The target is the ribosomal processing cysteine protease Prp from Erysipelotrichaceae.

Target sequence: MIYVYLNQKDRQIGSVKITGHADSTTETLDLVCAEVSAVSVGILNAIDTLCEGSCLIQMESGFVSIEVQSNSDTLQIILKTLVIQLETIINTNKKYIKMIRREV

Starting minibinder sequence: NALTLQEIIYIIVIIPHSNAIKILLRRRKRAKKKIKKAEEEGASEKEIKKLKKKLKSIESQLRDNIKERAKYIEKLKKSLEAQAN

Predicted starting complex, target first:
């Protein structure tokens, strides 16, 4: 099971954490993991390129973490794009991936 | 010849790890430069230790992605060898 942990305050994203997208026992879950990994790494590259130093970033097997340190409108657009892409994957893969939202 | 679905999945998993490695190599290079600059400018031991901790984290993440990528490359090689027989 893949979990997306989203922390928000006043519609601003404070952190995104993604777990459980490592190797699996089924081809369908393997495909969902690959989709999540591709989207996540692409967005992390965008943050590192367009908003260098704005986030604490971790990229490990089955674990991605983005924690906002220096917020900006550009960073929020990038993070909201990530959330929209993850929701797109969730919409057709509800058995394999869930989003957990927390207002802080 | 055509790839099996499982071989396509291995390739699709390999690609994000390759991209993560590229990003982490870039971050490692920048982290090393920051440490060198801080040492030349006489930064405190506490500041340098904090920067070195960040470098160690980047290197750990790099090792993890390299290991995971290698695992899927080996799975792909074995699958391709089985088809050739």
């Amino acid at each position: 099971m893949i979990y997306v942990y989203l922390n928000q305050k006043d519609r601003q994203i404070g952190s995104v954490k993604i777990t459980g997208h490592a190797d699996s026992t089924t081809e369908t879950l393997d495909l969902v993991c690959a989709e999540v990994s591709a989207v996540s790494v692409g967005i992390l590259n965008a943050i590192d390129t367009l908003c260098e130093g704005s986030c604490l970033i971790q990229m490990e097997s089955g674990f991605v973490s983005i924690e906002v340190q220096s917020n900006s409108d550009t960073l929020q657009i990038i993070l909201k794009t990530l959330v929209i892409q993850l929701e797109t994957i969730i919409n057709t893969n509800k058995k394999y991936i869930k989003m957990i939202r927390r207002e802080v | 010849n055509a790839l099996t679905l499982q071989e396509i999945i291995y390739i699709i998993v390999i690609i994000p790890h390759s991209n993560a490695i590229k990003i982490l190599l870039r971050r490692r290079k920048r982290a090393k430069k920051k440490i060198k600059k801080a040492e030349e400018e006489g930064a405190s031991e506490k500041e340098i230790k904090k920067l070195k901790k960040k470098l160690k984290s980047i290197e750990s993440q790099l090792r993890d992605n390299i290991k995971e990528r290698a695992k899927y490359i080996e799975k792909l090689k074995k699958s391709l060898e089985a088809q050739a027989n």

All structures and binding outcomes here are computed predictions, not measurements.

Design 1 makes the replacements Q6M, V13A and E68Q in the starting binder. With these present, the binder's hold on the target is predicted to stay about the same. On binder helix 1, M6 rests against target E27, which Q6 only grazes, while A13 gives up a marginal contact with target A34. On helix 2, Q68 lies against target S61 much as E68 does. The starting binder remains the template, meaning the best design so far and the one in which new replacements are made.

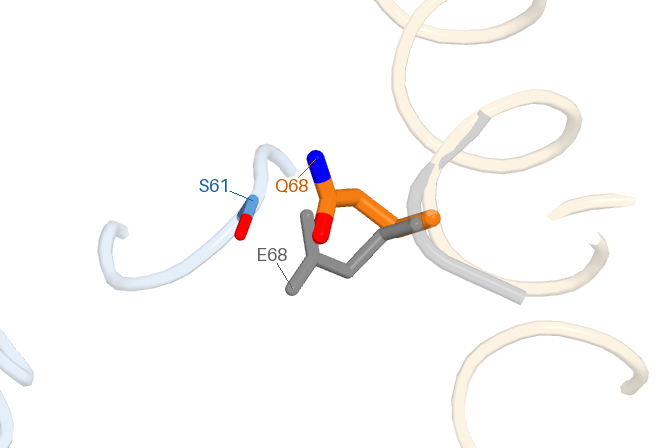
E68Q beside target S61, with the old side chain in gray, the new one in orange and the target in blue. Only one of the repeated predictions is pictured each time, with dashes for its possible hydrogen bonds; the text counts only contacts that most of the models share.

Design 2 combines L24V, D64E and E68Q. All told, this variant is predicted to bind far more weakly. In the template, L24 leans on target M59 and D64 hydrogen-bonds to the backbone of target S61. The variant cannot be placed reliably, so its contacts are unknown. Since design 1 tolerates E68Q, suspicion falls on the shorter side chain at 24, the longer one at 64, or both.

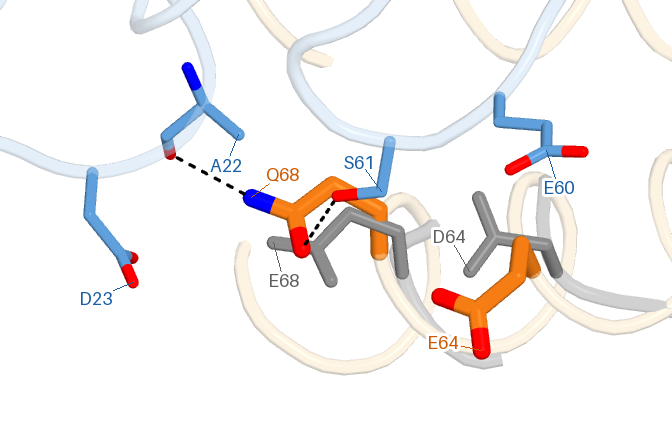
E68Q and D64E with target A22, D23, E60 and S61.

Design 3 makes P16N in helix 1. Its modelled binding outperforms the template's. N16 keeps proline's contacts with target S37 and A38 and adds a hydrogen bond to the backbone of target A34. Elsewhere, binder Q6 gains a hydrogen bond to target D30, while binder A20 and R27 lose packing against target V41 and D48, respectively. A small amide that can bond to the target helix probably explains the gain, though removing a proline from the binder's helix may also contribute. This design becomes the template.

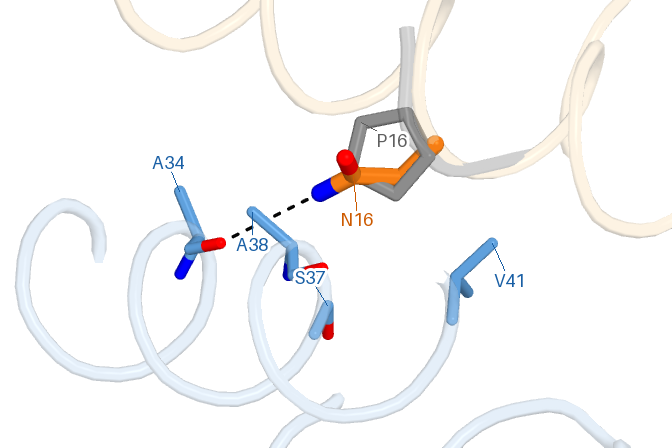
P16N with target A34, S37, A38 and V41.

Design 4 makes N19P, one turn further along. Against the target, this form is predicted to perform worse than the template. P19 sits more fully against target V41 than N19 does, but binder E68 loses its contact with target S61. Proline cannot donate a backbone hydrogen bond, so strain in the helix may outweigh the added packing. N19 stays.

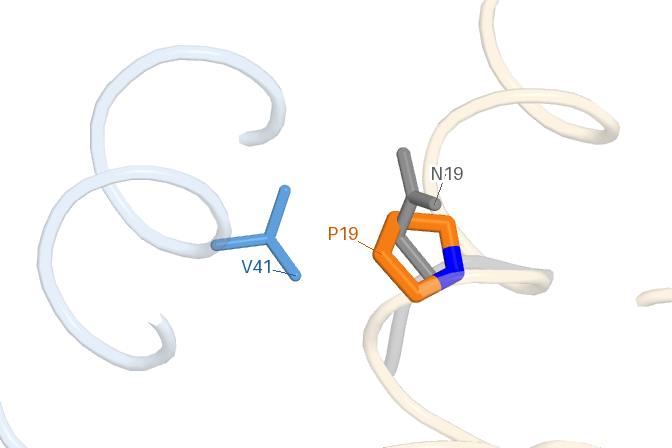
N19P beside target V41.

Design 5 brings together L24Y, K54R and E68L. With all three in place, the binder's hold is expected to loosen greatly, and none is carried forward. The template's L24 and E68 meet target M59 and S61, and its K54 just reaches target L56, but the variant has no dependable pose to compare. A bulky ring may fit poorly against target M59, although the three replacements cannot be judged separately.

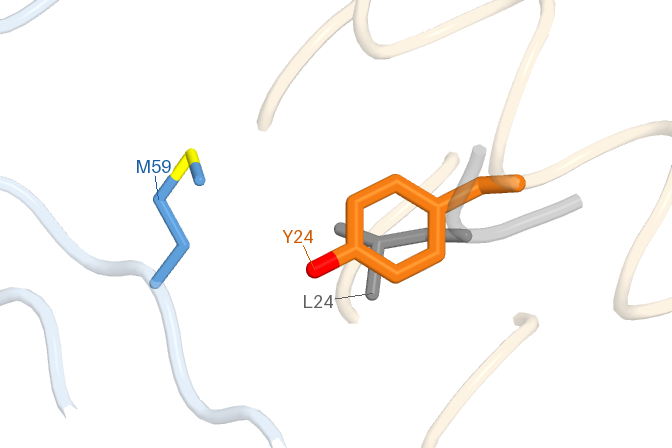
L24Y beside target M59.

Design 6 makes R27Q in helix 1. Overall, the variant is predicted to bind more strongly, and it becomes the template. R27 forms a salt bridge with target D48 and lies against target I57, whereas Q27 only brushes them in this model. The hydrogen bond from binder Q6 to target D30 also disappears, so the contacts do not explain the gain. Possibly the arginine is surplus, since binder R26 and R30 pair with target D48 from the start.

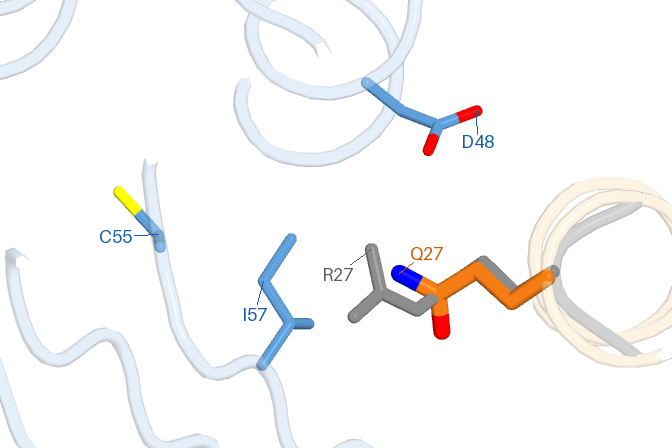
R27Q with target D48, C55 and I57.

Design 7 makes Q61E in helix 2. Its computed binding falls short of the template's. E61 retains the hydrogen bond to the backbone of target M59 and the contacts with target Q58 and E60, but it sets a negative charge close to that same E60. With the side chain's shape nearly unchanged, repulsion is the likely cost, and Q61 stays.

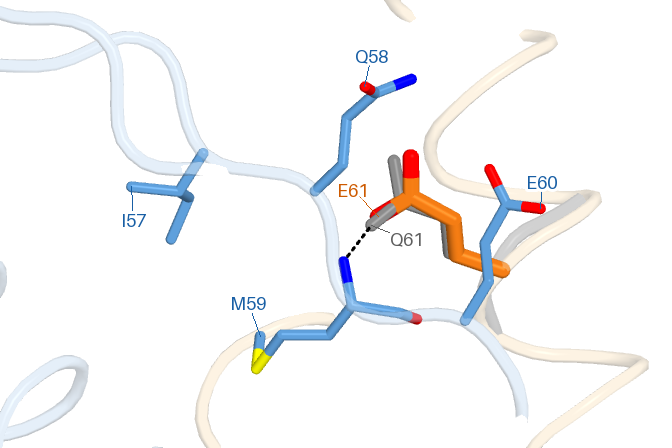
Q61E with target I57, Q58, M59 and E60.

Design 8 makes K56A, also in helix 2. This form is predicted to perform on a par with the template. Neither lysine nor alanine has a lasting contact with the target here, which fits the lack of effect. The replacement is not kept.

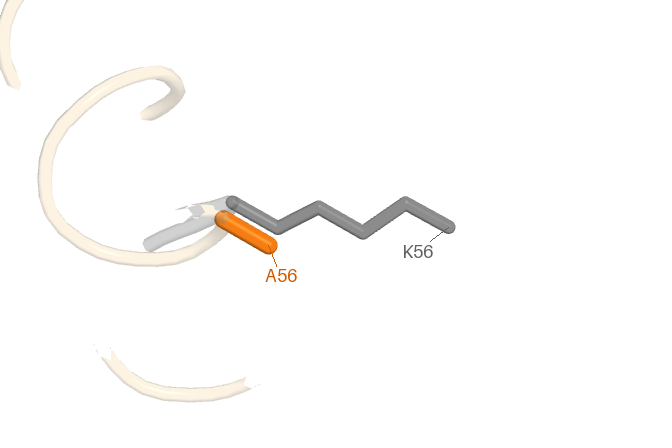
K56A, with no target residue near enough to draw.

Design 9 combines A20Y, I23L and D64H. Provided these are present, the predicted hold loosens. Y20 reaches further than alanine, meeting target L44 and M59 and bonding to the M59 backbone. However, L23 trades target M59 for I57, binder L24 also loses M59, and binder Q61 loses target E60. H64 touches target E60 but lacks aspartate's hydrogen bond to the S61 backbone. The tyrosine's new contacts may not repay these losses, though no single replacement can be blamed. The template stands.

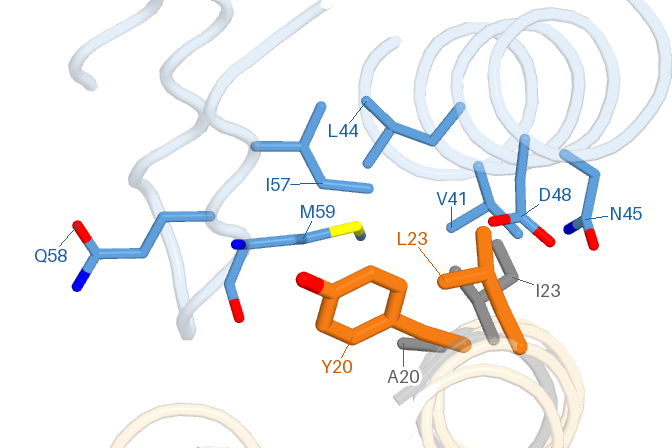
I23L and A20Y with target V41, L44, N45, D48, I57, Q58 and M59.

Design 10 makes I23K in helix 1. All told, the variant is predicted to bind far more weakly. I23 nestles among target L44, N45, D48 and M59, between a helix and a strand, while the lysine variant finds no convincing pose. The site probably needs a hydrophobic side chain, and burying a charge there seems costly even with target D48 nearby. I23 stays.

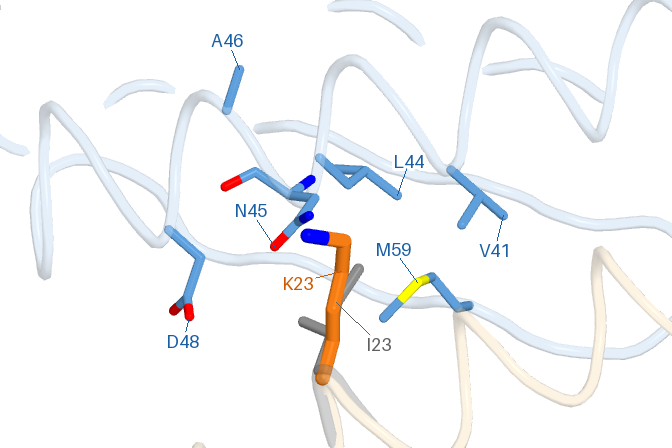
I23K, with the variant laid onto the template's pose, among target V41, L44, N45, A46, D48 and M59.

Design 11 introduces H17Y, K54R and Y72Q. Its predicted binding surpasses the template's, and all three are carried forward. Where K54 only skims target L56, R54 lies against it and hydrogen-bonds to the backbone of target I57. Y17 picks up a faint contact with target S61, Q72 loses a faint one with target D23, and binder A20 settles against target M59. Arginine's reach to the strand is the most visible explanation, but it is not tested alone.

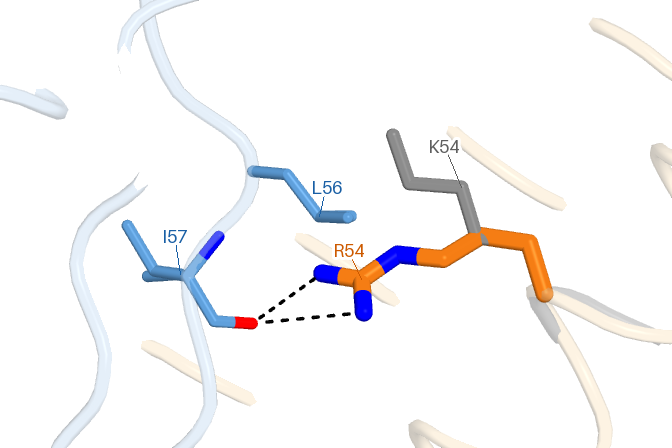
K54R with target L56 and I57.

Design 12 makes A2P in the binder's N-terminal loop. Against the target, this form is expected to do about as well as the template. Neither residue engages the target consistently, and a loop presumably accepts proline easily. The template is unchanged.

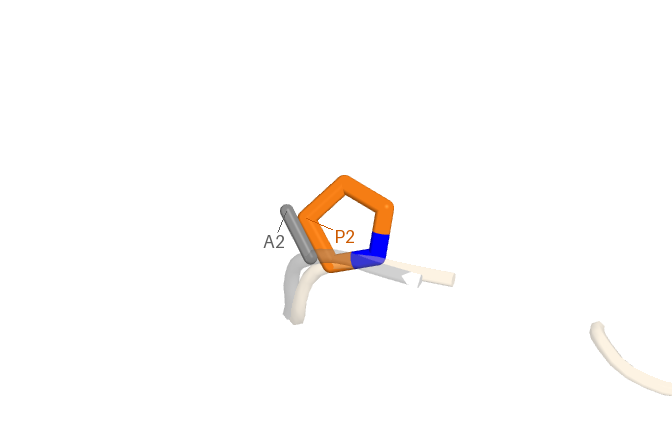
A2P, with no target residue within drawing range.

Design 13 makes Q6M alone. With it, the modelled hold stays about level. Position 6 exchanges a backbone hydrogen bond with target E27 for packing against that residue. Either the trade is even or this position contributes little, and Q6 stays.

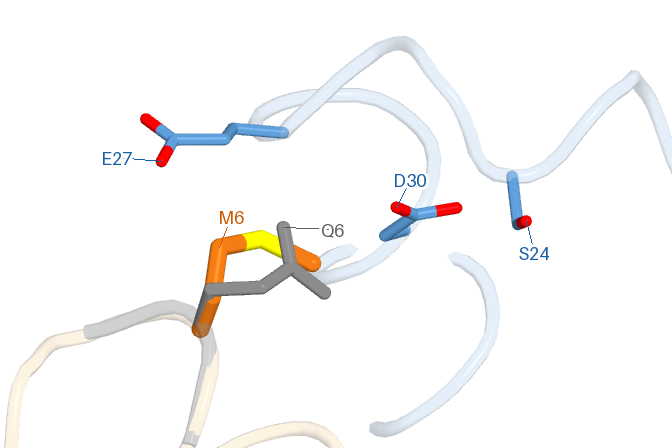
Q6M with target S24, E27 and D30.

Design 14 joins Q6M with K77R and K78E. On balance, the variant is predicted to bind much as the template does. M6 again rests on target E27, and binder A20 slips off target M59. Positions 77 and 78, late in helix 2, have no stable target contact before or after, which may be why a charge reversal is tolerated. None is kept.

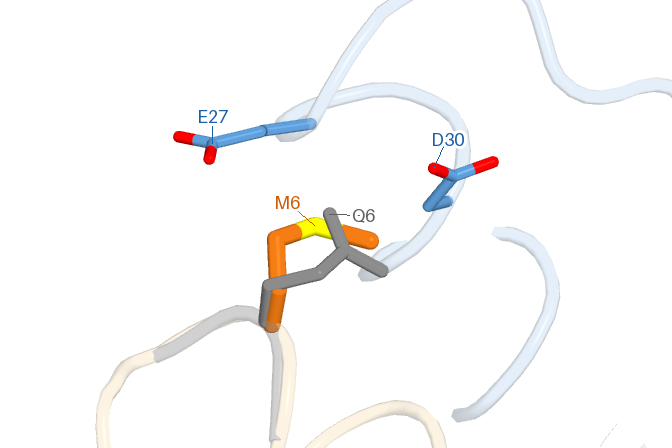
Q6M with target E27 and D30.

Design 15 combines N16R, I23L and N65D. Its modelled binding trails the template's. R16 bonds to target S37 and reaches V41, but gives up the bond to the A34 backbone. L23 trades target N45 for I57, and D65 loses asparagine's bond to the backbone of target M59, plausibly because a carboxylate cannot donate one. Binder R54 also lets go of target L56 and the I57 backbone. New helix 1 contacts with target L31, E35 and G42 apparently do not offset the lost backbone bonds, though the cause is not isolated. The template stands.

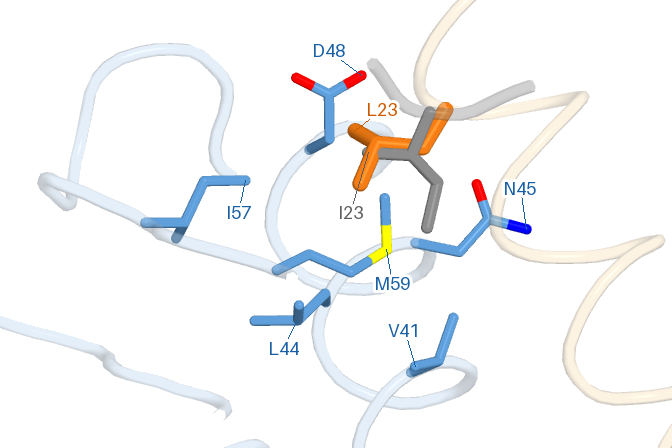
I23L with target V41, L44, N45, D48, I57 and M59.

Design 16 makes N19G. This form is predicted to perform comparably to the template. Glycine gives up most of the contact that N19 now has with target V41, while binder V13 gains one with target A34. The side chain at 19 thus seems dispensable, which supports reading the N19P result as a backbone effect. N19 is retained.

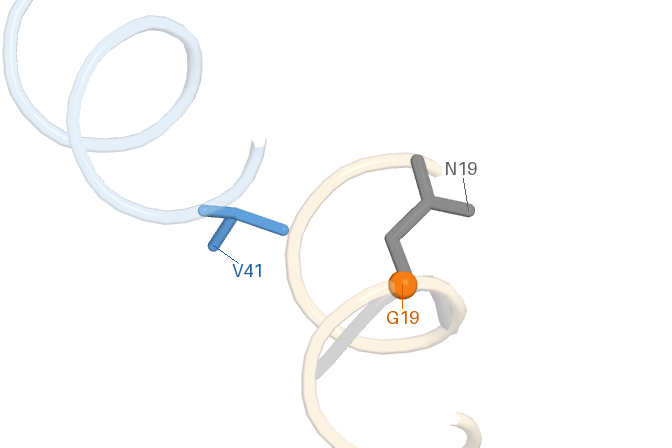
N19G beside target V41.

Design 17 combines Q6E, A20K and E68L. Given these replacements, the binder's hold is predicted to loosen. E6 loses the backbone hydrogen bond with target E27 and brings an acid near an acidic patch. K20 keeps alanine's contact with target M59 and adds V41, placing a charged side chain against hydrophobic ones. L68 still meets target S61, but binder D64 loses its bond there, and binder Q27 loses target I57. Either new charge could contribute to the decline, and the template stays.

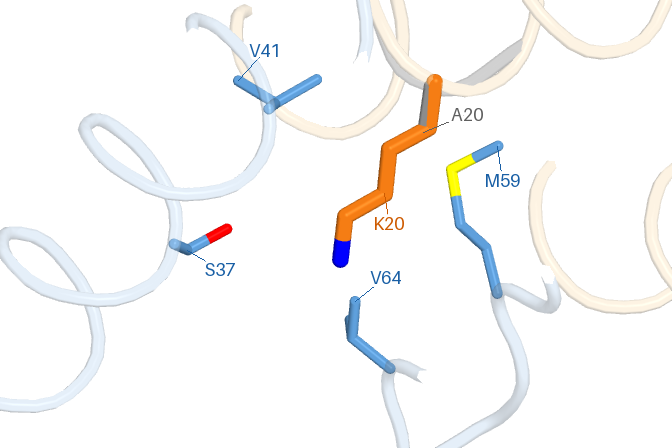
A20K with target S37, V41, M59 and V64.

The best binder overall is design 11, which carries P16N, H17Y, R27Q, K54R and Y72Q. It is predicted to bind far better than the starting binder, with a confidently modelled interface.

Final sequence: NALTLQEIIYIIVIINYSNAIKILLRQRKRAKKKIKKAEEEGASEKEIKKLKKRLKSIESQLRDNIKERAKQIEKLKKSLEAQAN

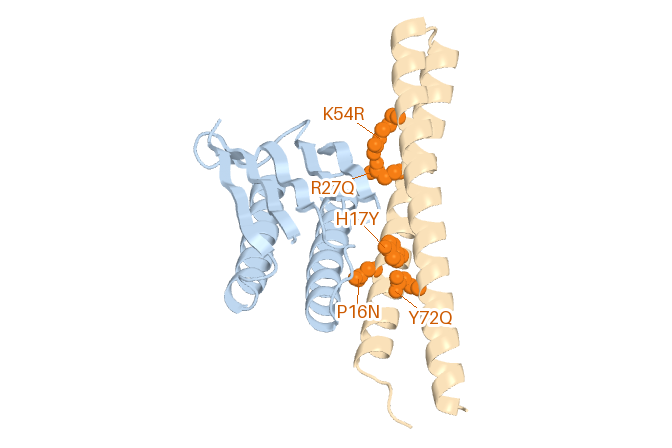
The whole final complex, with the target in pale blue, the binder in pale orange and the side chains that differ from the start as orange spheres.

The predictions favor a binder with a hydrophobic center: I23 among target L44, N45, D48 and M59, supported by A20 and L24 against M59. The evidence is most direct for position 23, since 20 and 24 change only alongside other positions. At the target's acidic D48 and E52, the favored arrangement keeps salt bridges from binder R26 and R30 and uses neutral glutamine at 27, which in the final model hydrogen-bonds to target D48 and rests on I57.

Around that center, the predictions favor polar side chains that bond to the target's backbone: binder N16 to target A34, R54 to I57, Q61 and N65 to M59, and D64 to S61. They disfavor lysine at binder position 23, glutamate at 61 and proline at 19. Combinations that enlarge position 20 or replace L24, D64 or N65 also lower predicted binding, whereas binder positions 2, 13, 56, 77 and 78 appear tolerant of the replacements tried.